# Side-chain changes in a minibinder against a bacterial type I site-specific deoxyribonuclease

The site on this bacterial type I site-specific deoxyribonuclease posed a problem of mixed chemistry. Aliphatic and aromatic side chains lay alongside charged residues and exposed backbone, so a binder had to cover nonpolar surface while leaving polar groups with partners or water. All structures and changes in binding described here were computed, and none was measured.

Target sequence: MSLEQHIEEIRAGIKAGRFTNEASVSQGIVLRLLHALSWPSYDTQVVCPEYSLEGRRVDYALCHPPGKPIAFIEVKQIGQSEGAERQLFEYAFHVGVPLAVLTDGQEWNFFLPGEQGDYGERRVVL

Starting design, a helical minibinder of 71 residues: SSEAERRRYVLPVFQFVAFGVILSAWSSDRPVDEDRIEDLFRRAGRVFGNTEDAEAQFRLARRLIRERKAR

Modelled complex:
């Protein structure tokens, strides 16, 4: 199945209301895309669900080498939780993770904590 | 780790970003801001030390977004 076909089927599922909660977005969109990209989603040292450090948690950490996070992915409704974006950014910065992603499956916000500047300069909303 | 190893794991990160960008664009009625998308990939390429692969993924995302709008 091509990249484009995966995206079209996900978009059709969104229109059909198939993703009714964060868990279904996680499984039906995020893990599907990771699988299509040959990330080993069943290897929890590479695709780490509920990555936790110092009392904080993120839905997924993508790791390379295994166990070393290089990206955080948080599934949430955009704008639903005050400061959720800032908390994700701060957590990624603290852990040394150069990319953080906040999405509800349709809207995708990207943060680059490894750059110079303040929070607003390191945030890209599409 | 070797540069080849870095390229192998970093490319899929850029591909995941491209997926999100394309899905956002295809799901929205808003005009697509291609300059902002280019800026995202350029900045991500710098952060991960792989500007060539980031540029390639930007061009792919732009192509797919433009092709759908032409339908």
């Amino acid at each position: 199945m091509s990249l484009e076909q995966h995206i079209e089927e996900i978009r059709a599922g969104i229109k059909a209301g198939r993703f009714t909660n964060e868990a279904s977005v996680s499984q039906g969109i995020v893990l599907r895309l990771l699988h299509a990209l040959s990330w080993p989603s069943y290897d929890t040292q590479v695709v780490c669900p509920e990555y936790s450090l110092e009392g904080r948690r993120v839905d997924y950490a993508l790791c390379h080498p295994p166990g070393k996070p290089i990206a955080f992915i948080e599934v949430k409704q955009i704008g639903q939780s005050e400061g959720a974006e800032r908390q994700l950014f701060e957590y990624a910065f603290h852990v040394g993770v150069p990319l953080a992603v906040l999405t509800d499956g349709q809207e995708w916000n990207f943060f680059l904590p490894g750059e110079q500047g303040d929070y607003g300069e390191r945030r890209v909303v599409l | 780790s070797s540069e080849a190893e870095r390229r192998r794991y970093v490319l899929p990160v850029f591909q995941f970003v491209a997926f999100g960008v394309i899905l956002s664009a295809w799901s929205s009625d808003r005009p697509v801001d291609e300059d902002r998308i280019e800026d995202l990939f350029r900045r991500a390429g710098r952060v991960f030390g792989n500007t060539e692969d980031a540029e390639a993924q930007f061009r792919l995302a732009r192509r797919l977004i433009r092709e759908r709008k032409a339908r």

Each variant was made from and compared with the baseline, the best design up to that point.

## V47I

V47I left predicted binding about the same and was not kept. In binder helix 2, isoleucine retained valine's contacts with target Pro98 and Glu115 and also reached Leu112, while binder Arg36 lost target Leu126.

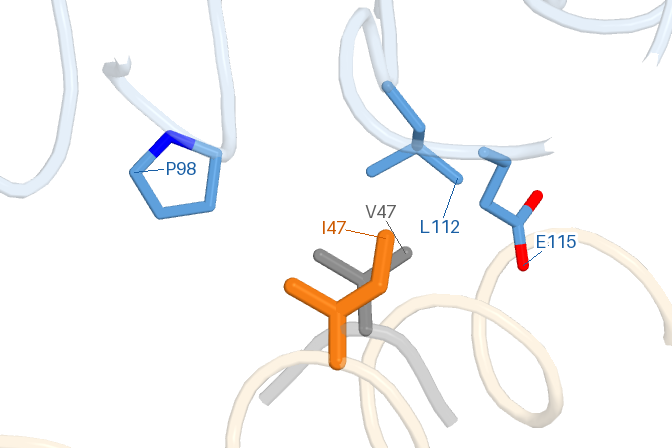
V47I beside target Pro98, Leu112 and Glu115, with the old side chain gray, the new one orange and target residues blue. In every panel, a dashed line is a polar contact in that particular model; the text counts only contacts that most of the models share.

## V21M, L23I and V47I

Together, V21M, L23I and V47I made predicted binding much weaker. In helix 1, binder position 21 lost target Phe110 and position 23 lost target Arg11. Since V47I alone had been neutral, the longer methionine or the β-branched Ile23 probably fitted poorly, though their effects were not separated.

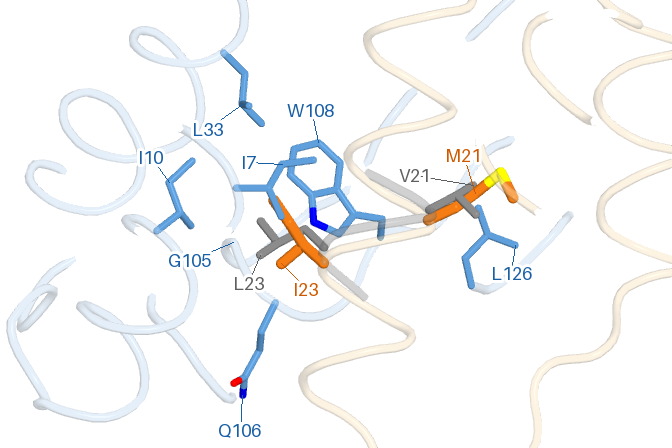
L23I and V21M with target Ile7, Ile10, Trp108 and Leu126.

## L23F, R43V and R46E

The calculation strongly disfavored L23F with R43V and R46E. No reliable complex emerged, so the new contacts were unknown. Both binder arginines had formed salt bridges with target Glu115, and replacing them with valine and an acid plausibly hurt, as might a bulky ring near target Trp108.

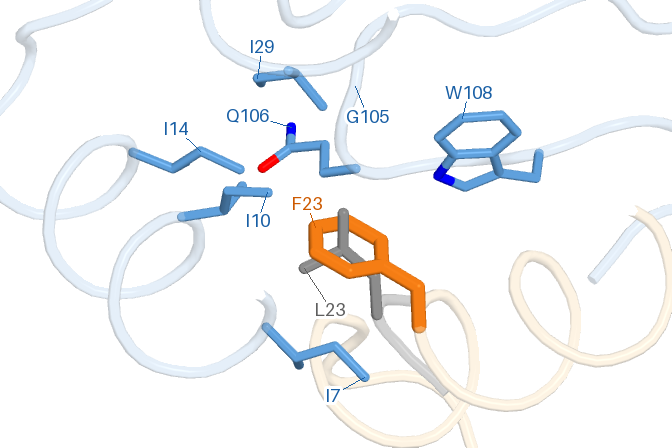
L23F among target Ile7, Ile10 and Trp108.

## F19W

F19W gave a far poorer predicted binder. In helix 1, binder Phe19 had lain against target Leu3, Ile7, Leu33, Ala36 and Leu37. Tryptophan lost Leu33 and Ala36, and binder Val21 lost target Phe110, suggesting that the broad indole did not settle between these target helices.

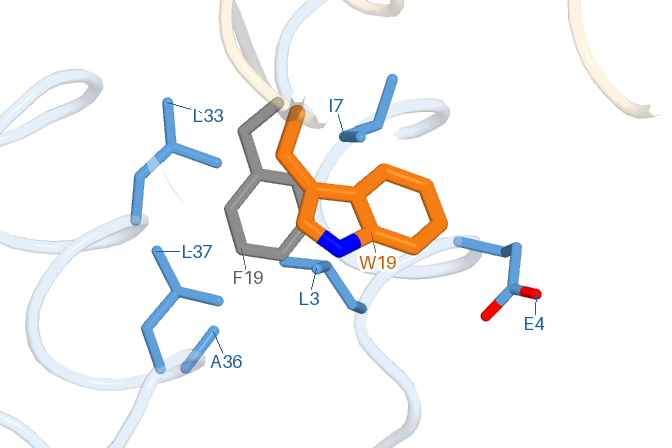
F19W with target Leu3, Ile7, Leu33, Ala36 and Leu37.

## F19R

Predicted binding was stronger with F19R, which became the baseline. Arginine kept phenylalanine's target contacts except Ala36, and binder Leu60 gained target Leu3, although the salt bridge from binder Arg71 to target Glu8 disappeared. Arginine's flexible methylene chain may have covered the nonpolar patch while its charged tip stayed hydrated.

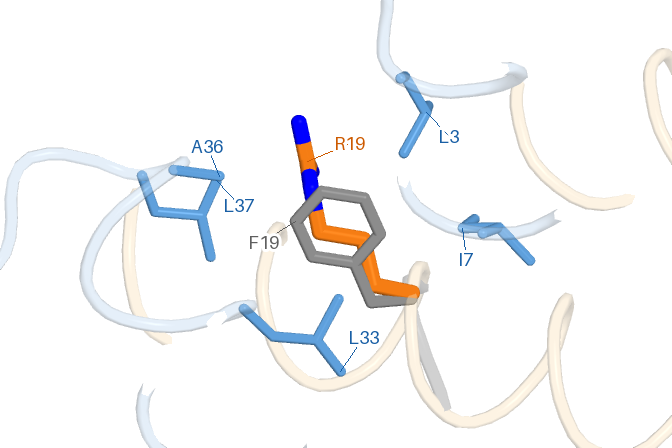
F19R with target Leu3, Ile7, Leu33 and Leu37.

## W26F, L40I and R43Q

The predicted effect of W26F, L40I and R43Q was strongly negative, and the binder could not be placed with confidence. In the baseline, binder Trp26 had met target Glu4, Ile7 and Glu8, and binder Leu40 had met target Phe110 and Val124. Glutamine could not reproduce Arg43's salt bridge to target Glu115, one possible cause among several.

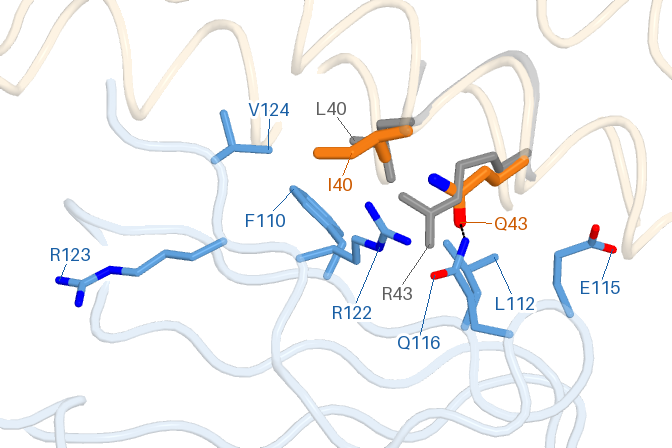
R43Q and L40I near target Phe110, Leu112, Glu115 and Val124.

## Y9I

Y9I made little difference to predicted binding, and the baseline stood. Either side chain, early in helix 1, touched target His64, so that contact apparently did not require an aromatic ring.

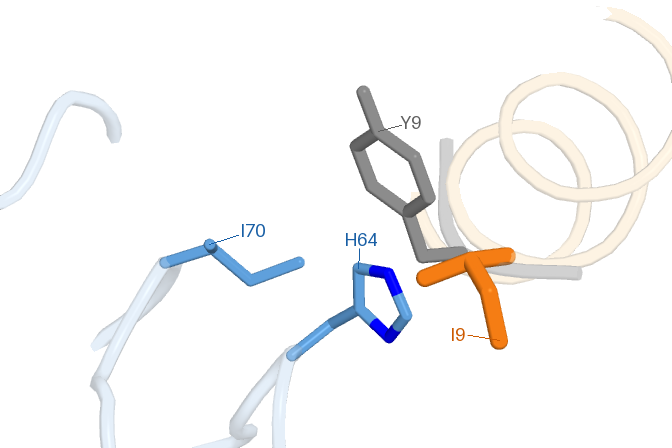
Y9I beside target His64 and Ile70.

## W26L, A44I and F48Y

The calculation favored W26L, A44I and F48Y, and all three were carried forward. In helix 2, binder Tyr48 kept target Pro98 and Leu99 and added a hydrogen bond to the backbone of Ile70, while binder Ile44 only grazed target Leu99 and Leu112. Binder Leu26 traded target Glu4, Ile7 and Glu8 for Arg11, hydrogen bonding through its own backbone. The tyrosine hydroxyl offered a plausible explanation, but no variant isolated it.

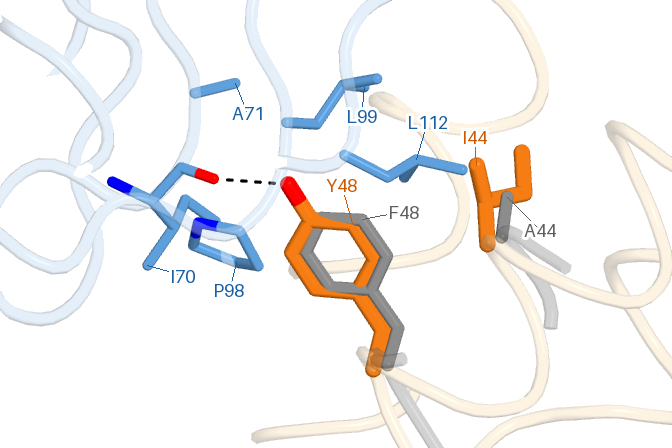
F48Y and A44I with target Ile70, Pro98, Leu99 and Leu112.

## R68F

R68F was roughly neutral in the calculation and was not retained. In helix 3, the binder exchanged a salt bridge to target Glu8 for ring contacts with Glu4, Ile7 and Glu8. Binder Arg71 took over the bridge, perhaps compensating.

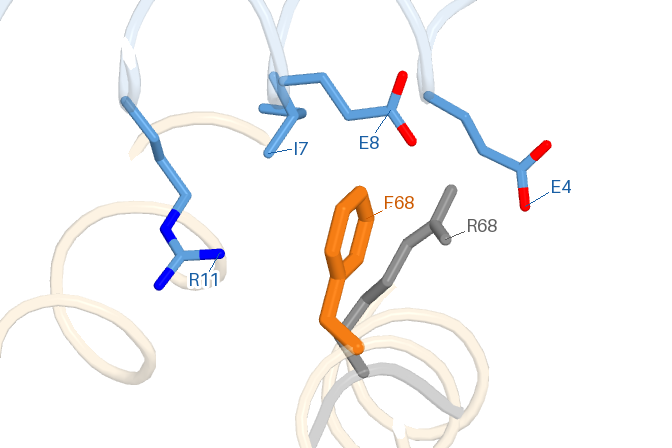
R68F facing target Glu4, Ile7, Glu8 and Arg11.

## V17Y, G20L and R68Y

Predicted binding fell sharply with V17Y, G20L and R68Y. Binder Tyr17 reached target Leu99 and Val101, binder Leu20 met target Trp108 and Phe110, and binder Tyr68 hydrogen bonded to target Arg11. However, binder Phe16 lost target Val30 and Trp108. The added bulk may have propped helix 1 away from the surface.

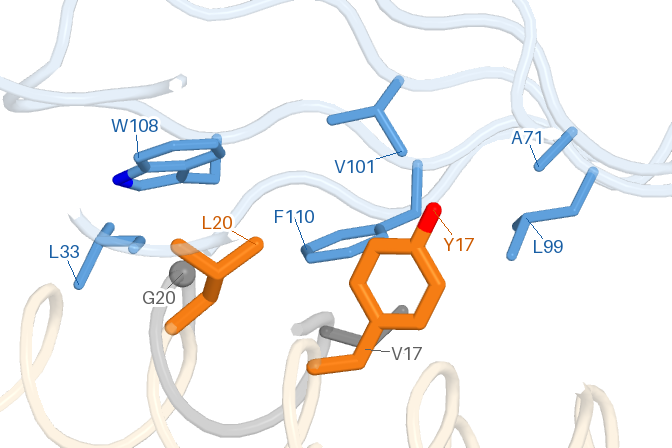
V17Y and G20L against target Leu99, Val101, Trp108 and Phe110.

## V13M, I22F and R43P

V13M, I22F and R43P produced a much poorer predicted binder, with no dependable bound structure. Binder Val13 and Ile22 had contacted target Trp39 and Ile7, respectively, and both grew larger. Proline removed the charge that paired with target Glu115 and may also have distorted helix 2.

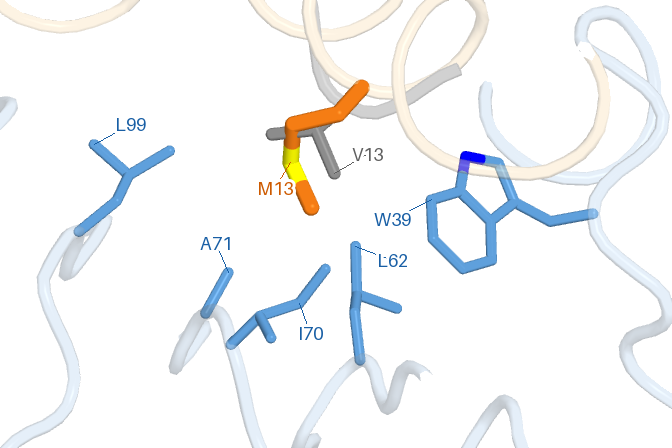
V13M near target Trp39, Ile70 and Leu99.

## R19Y, S24R and R68Y

With R19Y, S24R and R68Y, predicted binding was essentially level, so the baseline remained. Binder Tyr19 kept target Leu3, Leu33 and Leu37, and binder Arg24 added a hydrogen bond to the backbone of target Leu126. Binder Tyr68 replaced the salt bridge to target Glu8 with a hydrogen bond. Gains and losses may have cancelled.

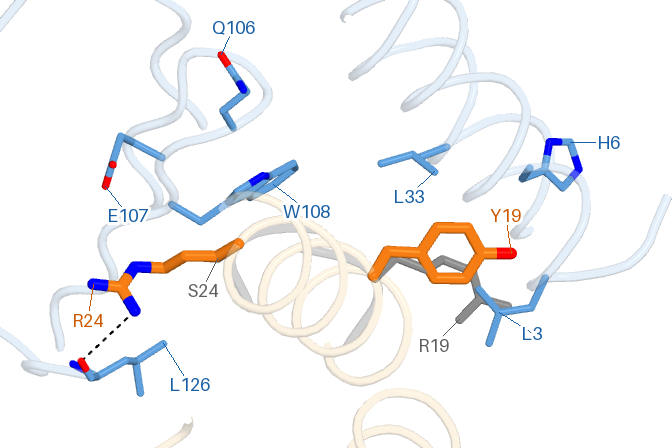
R19Y and S24R with target Leu3, Leu33, Trp108 and Leu126.

## V21D

V21D was heavily disfavored by the calculation. Binder Val21 had rested against target Phe110 and Leu126, whereas aspartate met only Val124 and the binder shifted on the target. The likely cause was the cost of stripping water from a carboxylate beside nonpolar side chains.

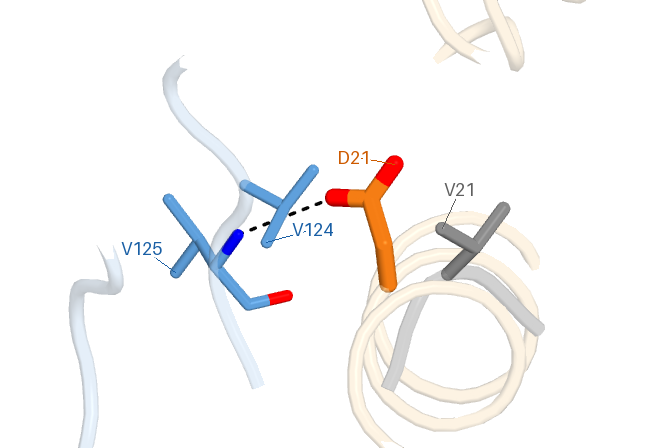
V21D near target Val124 and Val125, with the old binder laid onto the new pose.

## V47N

V47N had no appreciable predicted effect and was set aside. Binder position 47 gave up contact with target Pro98 for a hydrogen bond to Glu115, apparently an even trade.

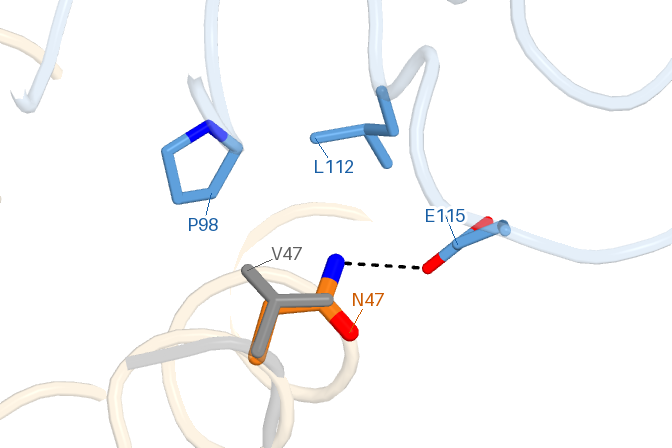
V47N beside target Pro98, Leu112 and Glu115.

## S24E, I37R and I44R

Predicted binding was far weaker after S24E, I37R and I44R, and the binder's placement was uncertain. Binder Ser24 had adjoined target Trp108, while the two helix 2 isoleucines had lightly brushed target leucines. New charges in these nonpolar surroundings may have disrupted the interface or the binder's own fold.

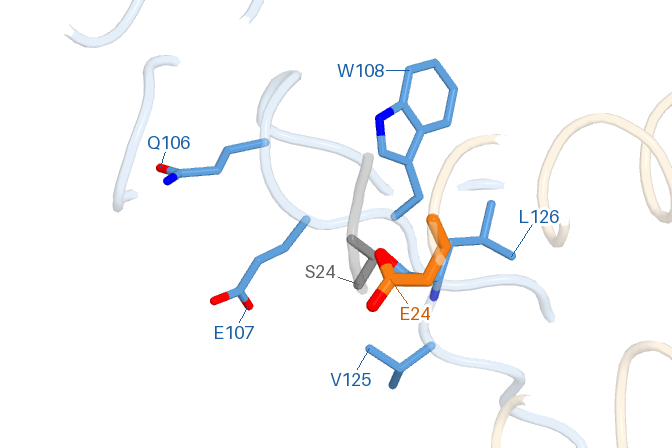
S24E near target Glu107, Trp108 and Leu126.

## L60I

L60I was about as good a predicted binder as the baseline and was not adopted. Isoleucine in helix 3 largely lost leucine's contact with target Leu3, suggesting that this contact contributed little.

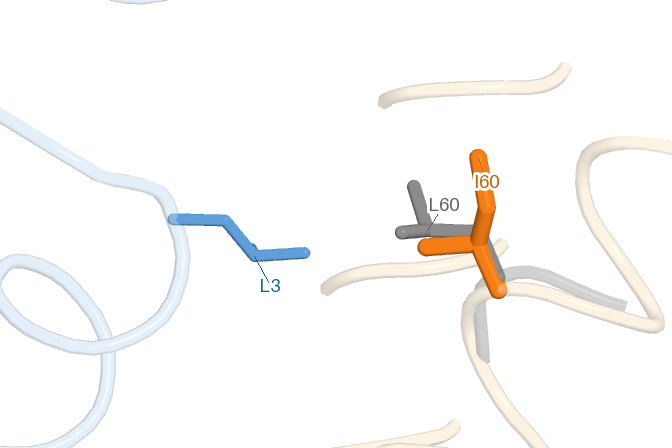
L60I beside target Leu3.

## P12R

The predicted effect of P12R was positive, and it entered the baseline. Proline had touched only target Trp39; arginine also met Ser38 and hydrogen bonded to the backbone of Leu37. Elsewhere, binder Ser24 gained a hydrogen bond to the backbone of target Trp108. Arginine probably suited an exposed carbonyl at the end of the target helix, and removing proline may have steadied binder helix 1.

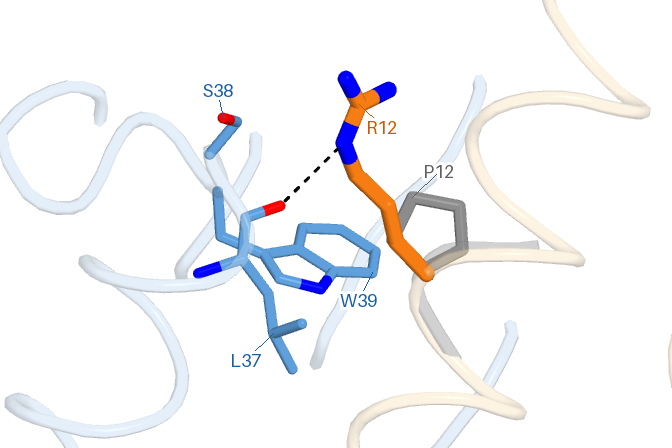
P12R with target Leu37, Ser38 and Trp39.

## Y9F, F16Y and R36M

Y9F, F16Y and R36M greatly weakened predicted binding. Binder Phe9 preserved the old contacts, but Tyr16 lost target Val30 and brought a hydroxyl into a nonpolar pocket. Binder Met36 lost target Leu126 and the hydrogen bond to the backbone of Val125. Either of these last two changes could have been responsible.

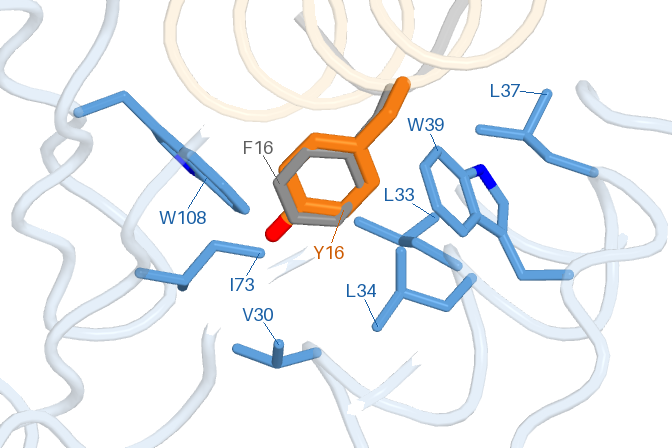
F16Y among target Val30, Leu33, Leu34, Leu37, Ile73 and Trp108.

## The final design and what the predictions favored

The best design carried P12R, F19R, W26L, A44I and F48Y. It was a far better predicted binder than the start, with a confidently modelled interface.

Final sequence: SSEAERRRYVLRVFQFVARGVILSALSSDRPVDEDRIEDLFRRIGRVYGNTEDAEAQFRLARRLIRERKAR

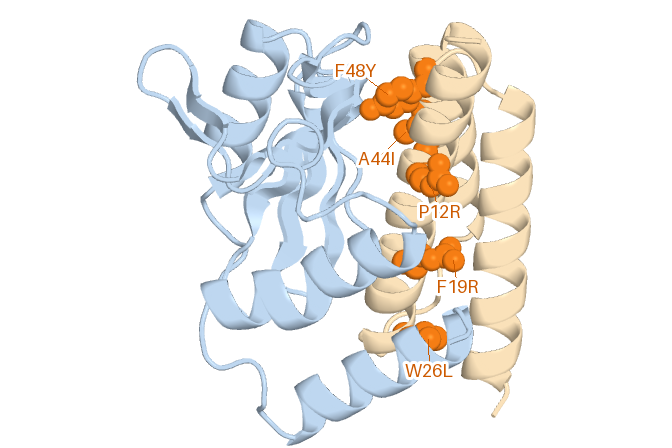
The final complex, with the target pale blue, the binder pale orange and side chains that differ from the start as orange spheres.

The predictions favored a closely fitted nonpolar core on binder helix 1: Phe16 in the pocket around target Leu33, Ile73 and Trp108, Val21 against target Phe110 and Leu126, and Leu23 against target Ile7 and Ile10. At binder position 19, arginine outperformed phenylalanine, and tyrosine was tolerated in combination.

Around that core, the favored design offered hydrogen bonds to the target backbone from binder Arg12, Arg36 and Tyr48, and paired binder Arg43 and Arg46 with target Glu115. Binder positions 9, 47, 60 and 68 accepted the single changes tried without clear gain.

The clearest things to avoid in the binder were aspartate at position 21 and tryptophan at position 19. On the less direct evidence of combined changes, the predictions also argued against bulk at positions 17 and 20, a hydroxyl at 16, arginines at 37 and 44, and the loss of Arg36 or Arg43.